The target is an NAD(P)-dependent dehydrogenase of the short-subunit alcohol dehydrogenase family, from Actinomycetes.

Target sequence: MDVGMEAFGVYAASKAATRSFARTWANELKGRGIRVNTVTPGPTDTPGLSGLAPDSEQAAGFRQHLATQVPLGRLGRPEEIAAAVAFLASEQSSFITGSSLYVDGGQNQI

Starting minibinder sequence: SPIIDFAVVEYDDDKRTITLRSANGDKVVTIPASDIKGVEADSEDNEVIIRLKDGTTIIIKLPA

Structure prediction before any mutation:
Amino acid sequence: MDVGMEAFGVYAASKAATRSFARTWANELKGRGIRVNTVTPGPTDTPGLSGLAPDSEQAAGFRQHLATQVPLGRLGRPEEIAAAVAFLASEQSSFITGSSLYVDGGQNQI
Amino acid sequence: SPIIDFAVVEYDDDKRTITLRSANGDKVVTIPASDIKGVEADSEDNEVIIRLKDGTTIIIKLPA
Repeated sequence: MDVGMEAFGVYAASKAATRSFARTWANELKGRGIRVNTVTPGPTDTPGLSGLAPDSEQAAGFRQHLATQVPLGRLGRPEEIAAAVAFLASEQSSFITGSSLYVDGGQNQI
Repeated sequence: SPIIDFAVVEYDDDKRTITLRSANGDKVVTIPASDIKGVEADSEDNEVIIRLKDGTTIIIKLPA
């Protein structure tokens, strides 16, 4: 069960639905040699975060607040998400199926 | 260029194809693995870009 389900149903339900799809499809397609996985990013440090606050000082505070919620103590970089996608889209992940790969600095697992 | 809002990544070992799906399944792109030139990030737009050898791109929008 997703720990955040009770507080933020739409977000928690979306994550749970995505995880369920990967497991269901992996099971349905296992006899066909098809692997199915998902990538679930955590908060990333992008210019778009500045637009969520009225000024640069409040934007910096918002980034700091988000960073404190991440066990690794920082926001992720979009390049880190791209690396996960590339990995799952390659033969390097050949023994991985039915997995949800959280690229979130531990946010949703700890 | 196709845009996918959220990625489910499938790899077909027999056909050597990759299928990318949106979380709700309504957007689907299938490409041969051999067509991929690279996978990059665009920090400005918060996107993952799959670049194909013919110059085509596939864009995965990351959540904010």

All structures and outcomes here are computed predictions, untested by experiment.

True or false: does E10I+A41G strengthen binding to the target? True; predicted binding improves greatly. On the binder's first strand, I10 keeps E10's contact with target V36, a hydrophobic neighbor that probably prefers isoleucine to a charge. On the fourth strand, G41 only grazes target P78 and E79, where alanine packed. Binder V8 and R21 gain contact with target W25. Either mutation could be responsible, and this design becomes the parent, the base for further mutations.

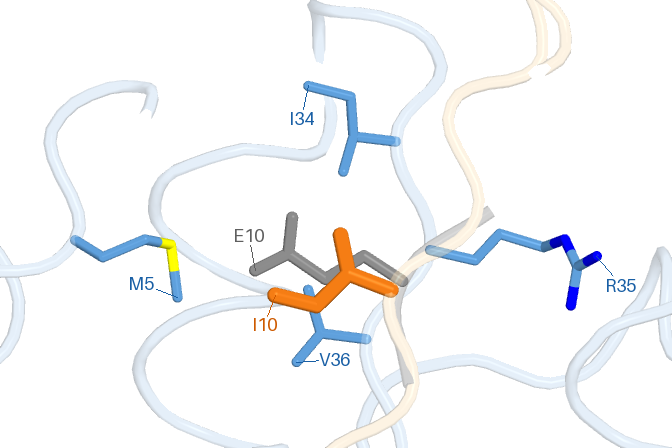
E10I near target I34, R35 and V36, with the old side chain gray, the new one orange and target residues blue. The close-ups each come from a single predicted structure, whose polar contacts are dashed; some don't hold up in repeat predictions, and the text doesn't count them.

What happens to affinity when D5E+I10L+D13S is introduced? Predicted affinity holds steady, so the parent stays. L10 reaches target W25 and I34 as well as V36, S13 keeps the backbone hydrogen bond to target G33 and adds another, and E5 loses a faint contact with target T40. The added contacts bring no net gain.

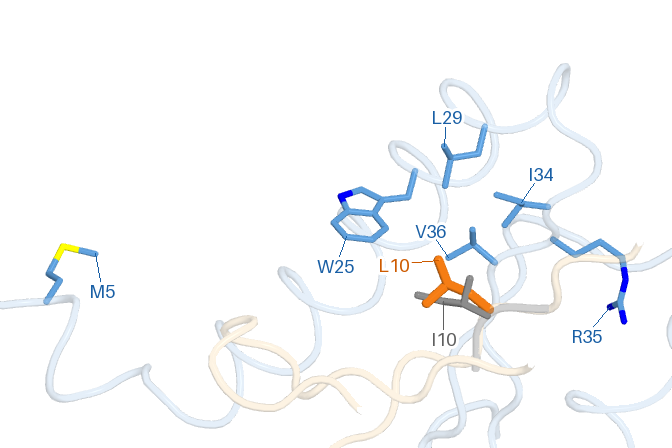
I10L near target W25, I34 and V36.

Might V48L make this a weaker binder? Yes, it is predicted to be far weaker, and is dropped. V48, on the fifth strand, nestles against target helix residues I81 and A82. With leucine, no reliable binding pose emerges, perhaps because the larger side chain fits poorly.

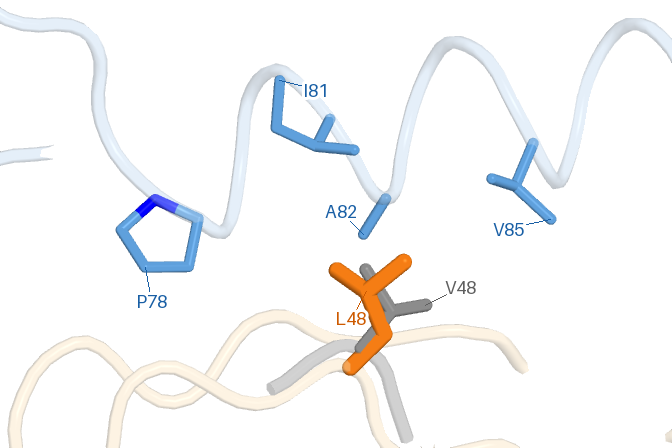
V48L near target I81, A82 and V85.

Relative to the parent, is I3H+S43Y+N46H a tighter or a looser binder? Tighter, by prediction, and it becomes the parent. Loop residue 43 trades target P78 for D45, T46 and P47, plausibly a good surface for an aromatic ring. H46 preserves asparagine's hydrogen bond to target T44 and contact with T46, while H3 just brushes target A13. The mutations' shares are not separated here.

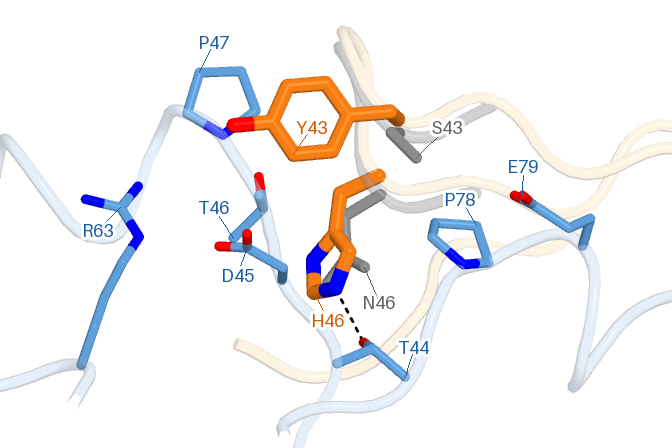
S43Y+N46H near target T44, D45, T46 and P47.

True or false: does D12A strengthen binding? False; computed binding gets much weaker, and the parent stands. D12, at the end of the first strand, rests against target I34, whereas the alanine design cannot be placed with confidence. That contact alone does not explain so large a loss.

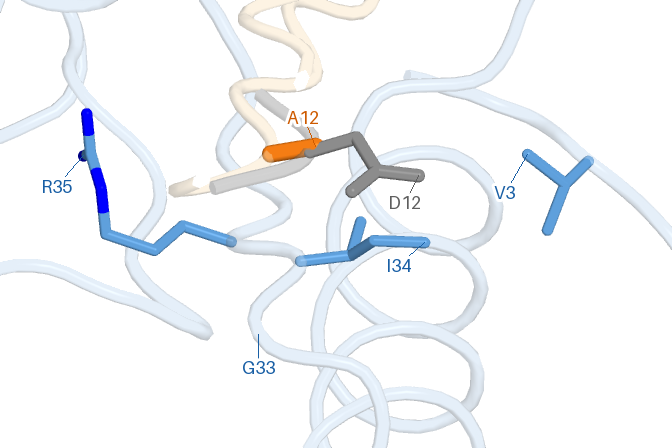
D12A near target G33, I34 and R35.

How does affinity respond to D12L+R21Y+A23I? Modelled affinity falls sharply, and the design is discarded. In the parent, D12 meets target I34, second-strand R21 lies against target F21 and W25, and A23 skims target A13 and T18. No dependable complex is found afterward. Losing D12 may be enough, given D12A.

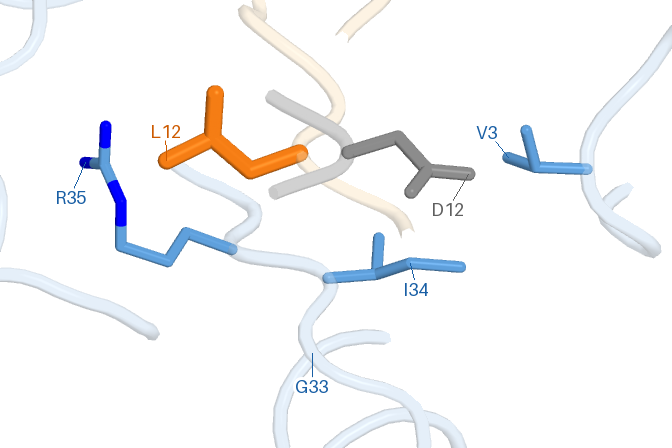
D12L, laid onto the parent's pose, near target G33, I34 and R35.

Could you tell me whether N24E+H46N weakens the binder? It is predicted to be no weaker, just equivalent, so the parent is kept. Loop residue 24 grazes target Y11 either way, and N46 hydrogen-bonds to target T44 as histidine does. Binder Y43 gains a backbone hydrogen bond to target T46. Histidine thus seems dispensable at 46.

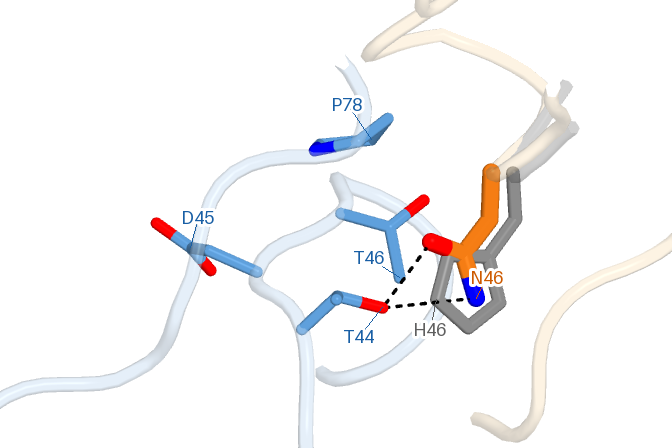
H46N near target T44, D45 and T46.

Does D5R+F6K+V39A bind more tightly or more loosely than the parent? Far more loosely in the prediction, and it is rejected. The parent's D5 hardly reaches the target, but F6 contacts target K15, T18, V39 and T40, and binder V39 contacts target A82, V85 and A86. The new pose is uncertain; lost hydrophobic packing and positive charge near target K15 are both possible causes.

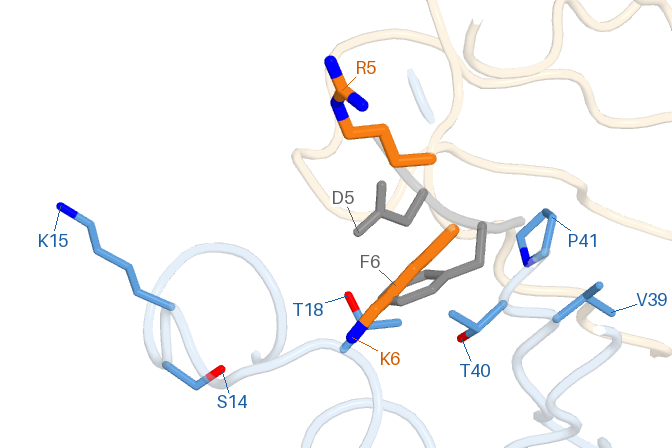
D5R+F6K near target K15, T18, V39 and T40.

True or false: does N24F+E44Y strengthen binding? False; predicted binding is essentially unchanged, and the parent stays. In the binder's loops, F24 loses a marginal contact with target Y11, while Y44 settles against target P47, which glutamate only brushed. Binder H46 gains a hydrogen bond to the backbone of target T44, without overall benefit.

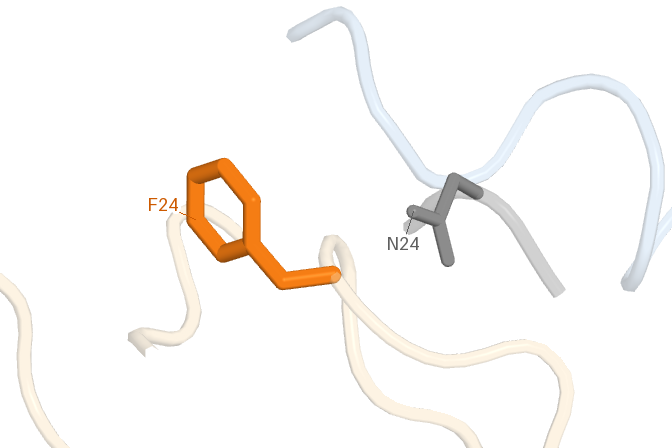
N24F, with the parent laid onto the new pose and no target residue close enough to draw.

What happens to affinity with D5S+Y43I? Computed affinity drops steeply, so neither mutation is kept. D5 only skims target V39 and P41, whereas Y43 covers target D45, T46 and P47. The design has no trustworthy pose, and the lost ring is the likelier cause, though it is not isolated.

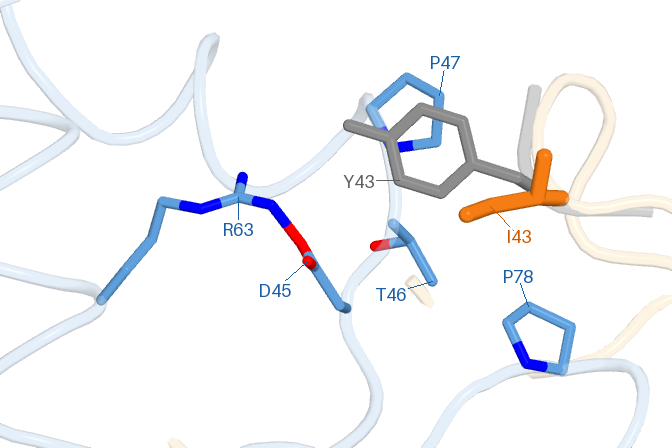
Y43I near target D45, T46 and P47.

Would Y11H+R21V make a weaker binder? Yes, much weaker by prediction, and it is set aside. First-strand H11 keeps tyrosine's backbone pairing with target R35 and packing against R35 and A89, but loses S90. V21 retains target W25 but loses F21. Both smaller side chains cover less, which apparently outweighs new packing of binder H46 against target T44.

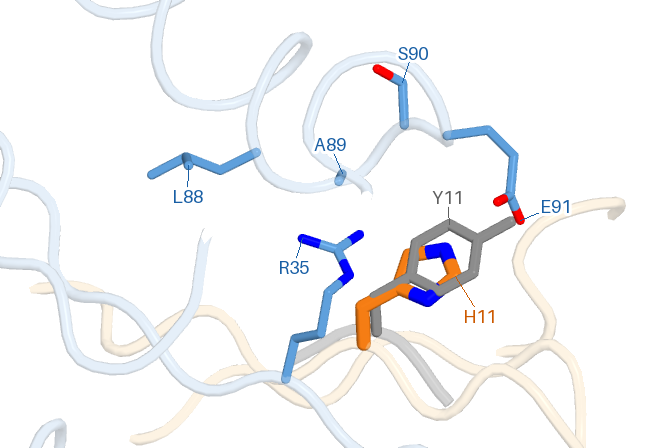
Y11H near target R35, A89 and S90.

Compared with the parent, is F6H tighter or looser? It is modelled as looser, and is not kept. On the first strand, phenylalanine touches target K15, T18, V39 and T40, while histidine holds only T40. The smaller, more polar ring probably fills this patch less well.

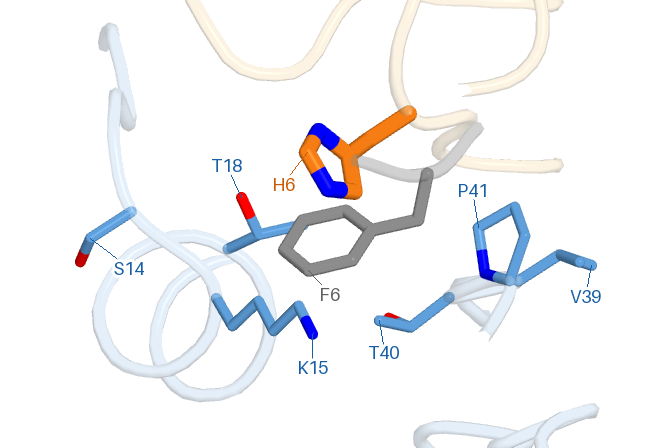
F6H near target K15, T18, V39 and T40.

True or false: does I10E+G41A+Y43S improve binding? False; predicted binding gets far weaker, and the parent remains. These reversions remove the isoleucine on target V36 and the ring on target D45, T46 and P47, and restore a methyl near target P78. No convincing pose results, suggesting that at least one of the replaced residues matters.

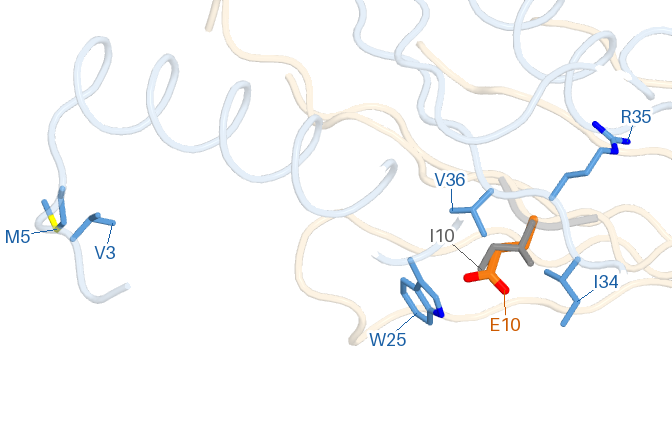
I10E near target W25, I34 and V36.

What does A7I do to affinity? Predicted affinity rises, and this design becomes the parent. First-strand residue 7 keeps its backbone hydrogen bond with target V39, and the binder shifts on the target. The contacts do not explain the gain, though isoleucine's preference for strands may help.

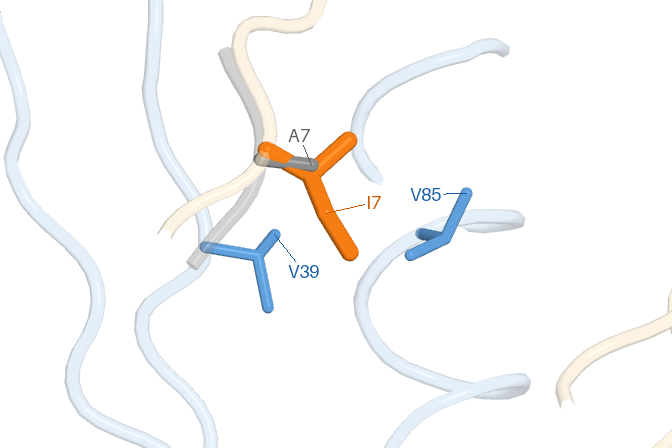
A7I near target V39 and V85.

Might D12Y weaken the binder? Yes, computed binding is far weaker, so the parent stays. Aspartate sits against target I34, while the tyrosine design finds no reliable placement. Since small and large replacements both fare badly, aspartate may be supporting the local shape where the strand ends.

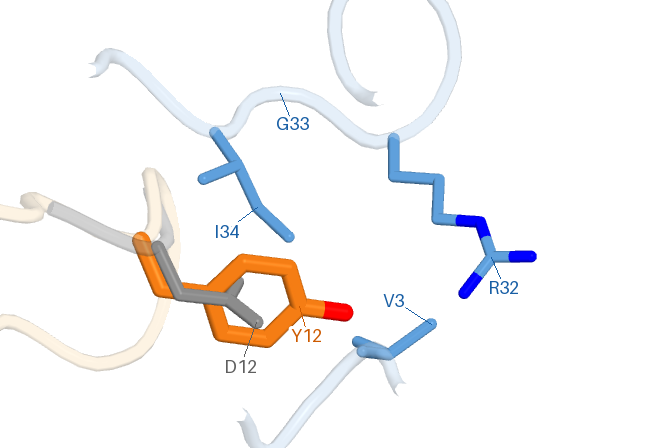
D12Y near target R32, G33 and I34.

Is A23E+V48L tighter or looser than the parent? Much looser, as modelled, and it is dropped. Loop residue 23 has no lasting target contact either way. L48 exchanges target I81 for V85, which binder L20 also reaches. Binder D13 loses its salt bridge to target R35, and binder R21 loses target F21. Given V48L's earlier result alone, leucine probably disturbs the wider fit.

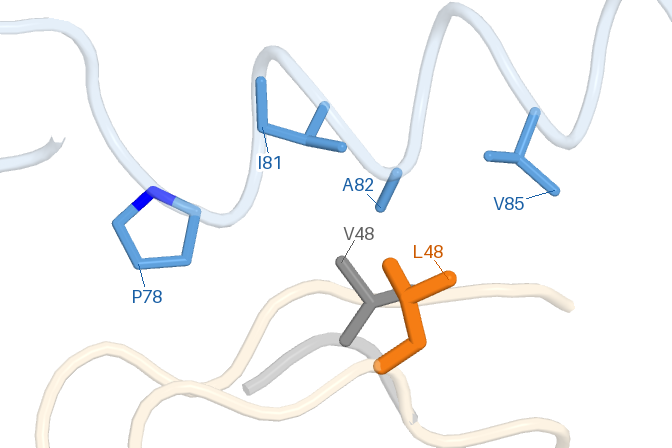
V48L near target P78, I81, A82 and V85.

True or false: does I4Y strengthen binding? False; predicted binding is about the same, and the parent is retained. Loop residue I4 leans on target S14, while tyrosine lightly touches target S14, K15 and N108, suggesting a tolerant edge of the interface.

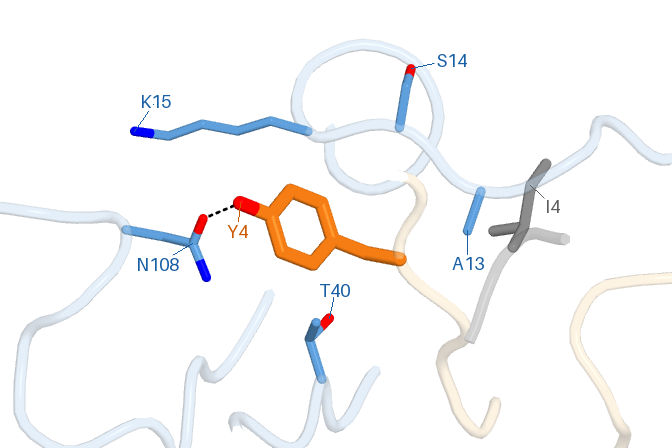
I4Y near target S14, K15 and N108, with the parent laid onto the new pose.

What happens to affinity when I4Y+Y11R is introduced? Predicted affinity falls greatly, and the design is rejected. Y4 makes no stable contact. R11 keeps the backbone pairing with target R35 and gains a salt bridge to target E91 and a hydrogen bond to the backbone of A89. However, it loses packing against target A89 and S90 and brings a like charge close to R35. Because I4Y alone is neutral, Y11R is the probable cause.

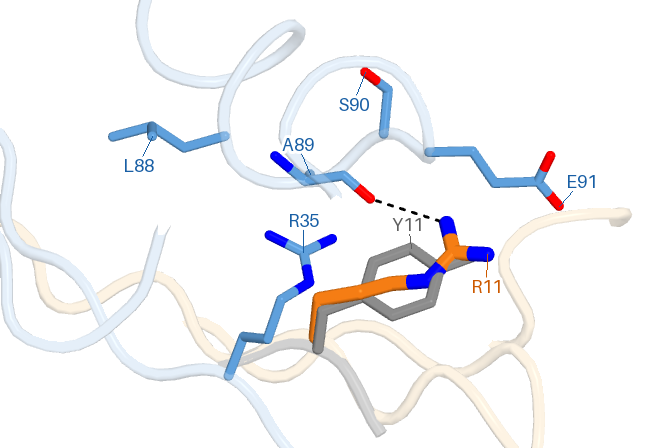
Y11R near target R35, A89, S90 and E91.

The best design overall, predicted to bind far better than the start, carries I3H+A7I+E10I+A41G+S43Y+N46H: SPHIDFIVVIYDDDKRTITLRSANGDKVVTIPASDIKGVEGDYEDHEVIIRLKDGTTIIIKLPA

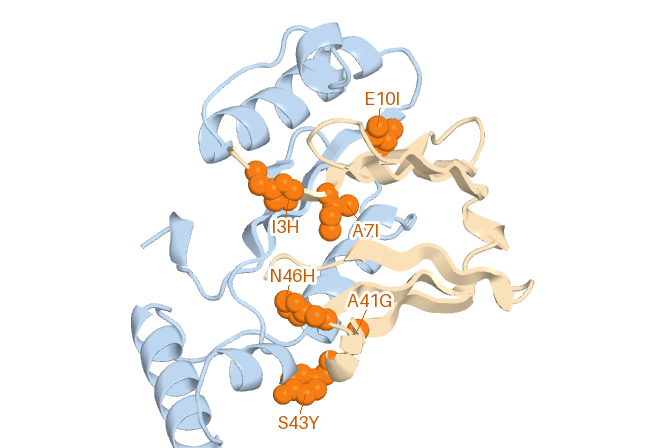
The final complex, with the target pale blue, the binder pale orange and side chains that differ from the start as orange spheres.

The predictions favor a binder whose residues 7, 9, 11 and 13 pair, backbone to backbone, with target V39, N37, R35 and G33. Along that strand they favor phenylalanine at 6, isoleucine at 7, aspartate at 12 and, judging from combined mutations, isoleucine or leucine at 10 and tyrosine at 11. Elsewhere on the binder, they support valine at 48 against the target helix and, less certainly, valine at 39, arginine at 21, tyrosine at 43 and a hydrogen-bonding side chain at 46. They argue against replacing D12, enlarging V48 to leucine, or swapping the rings at 6 and 11 for smaller polar or positively charged side chains, even when a new salt bridge results.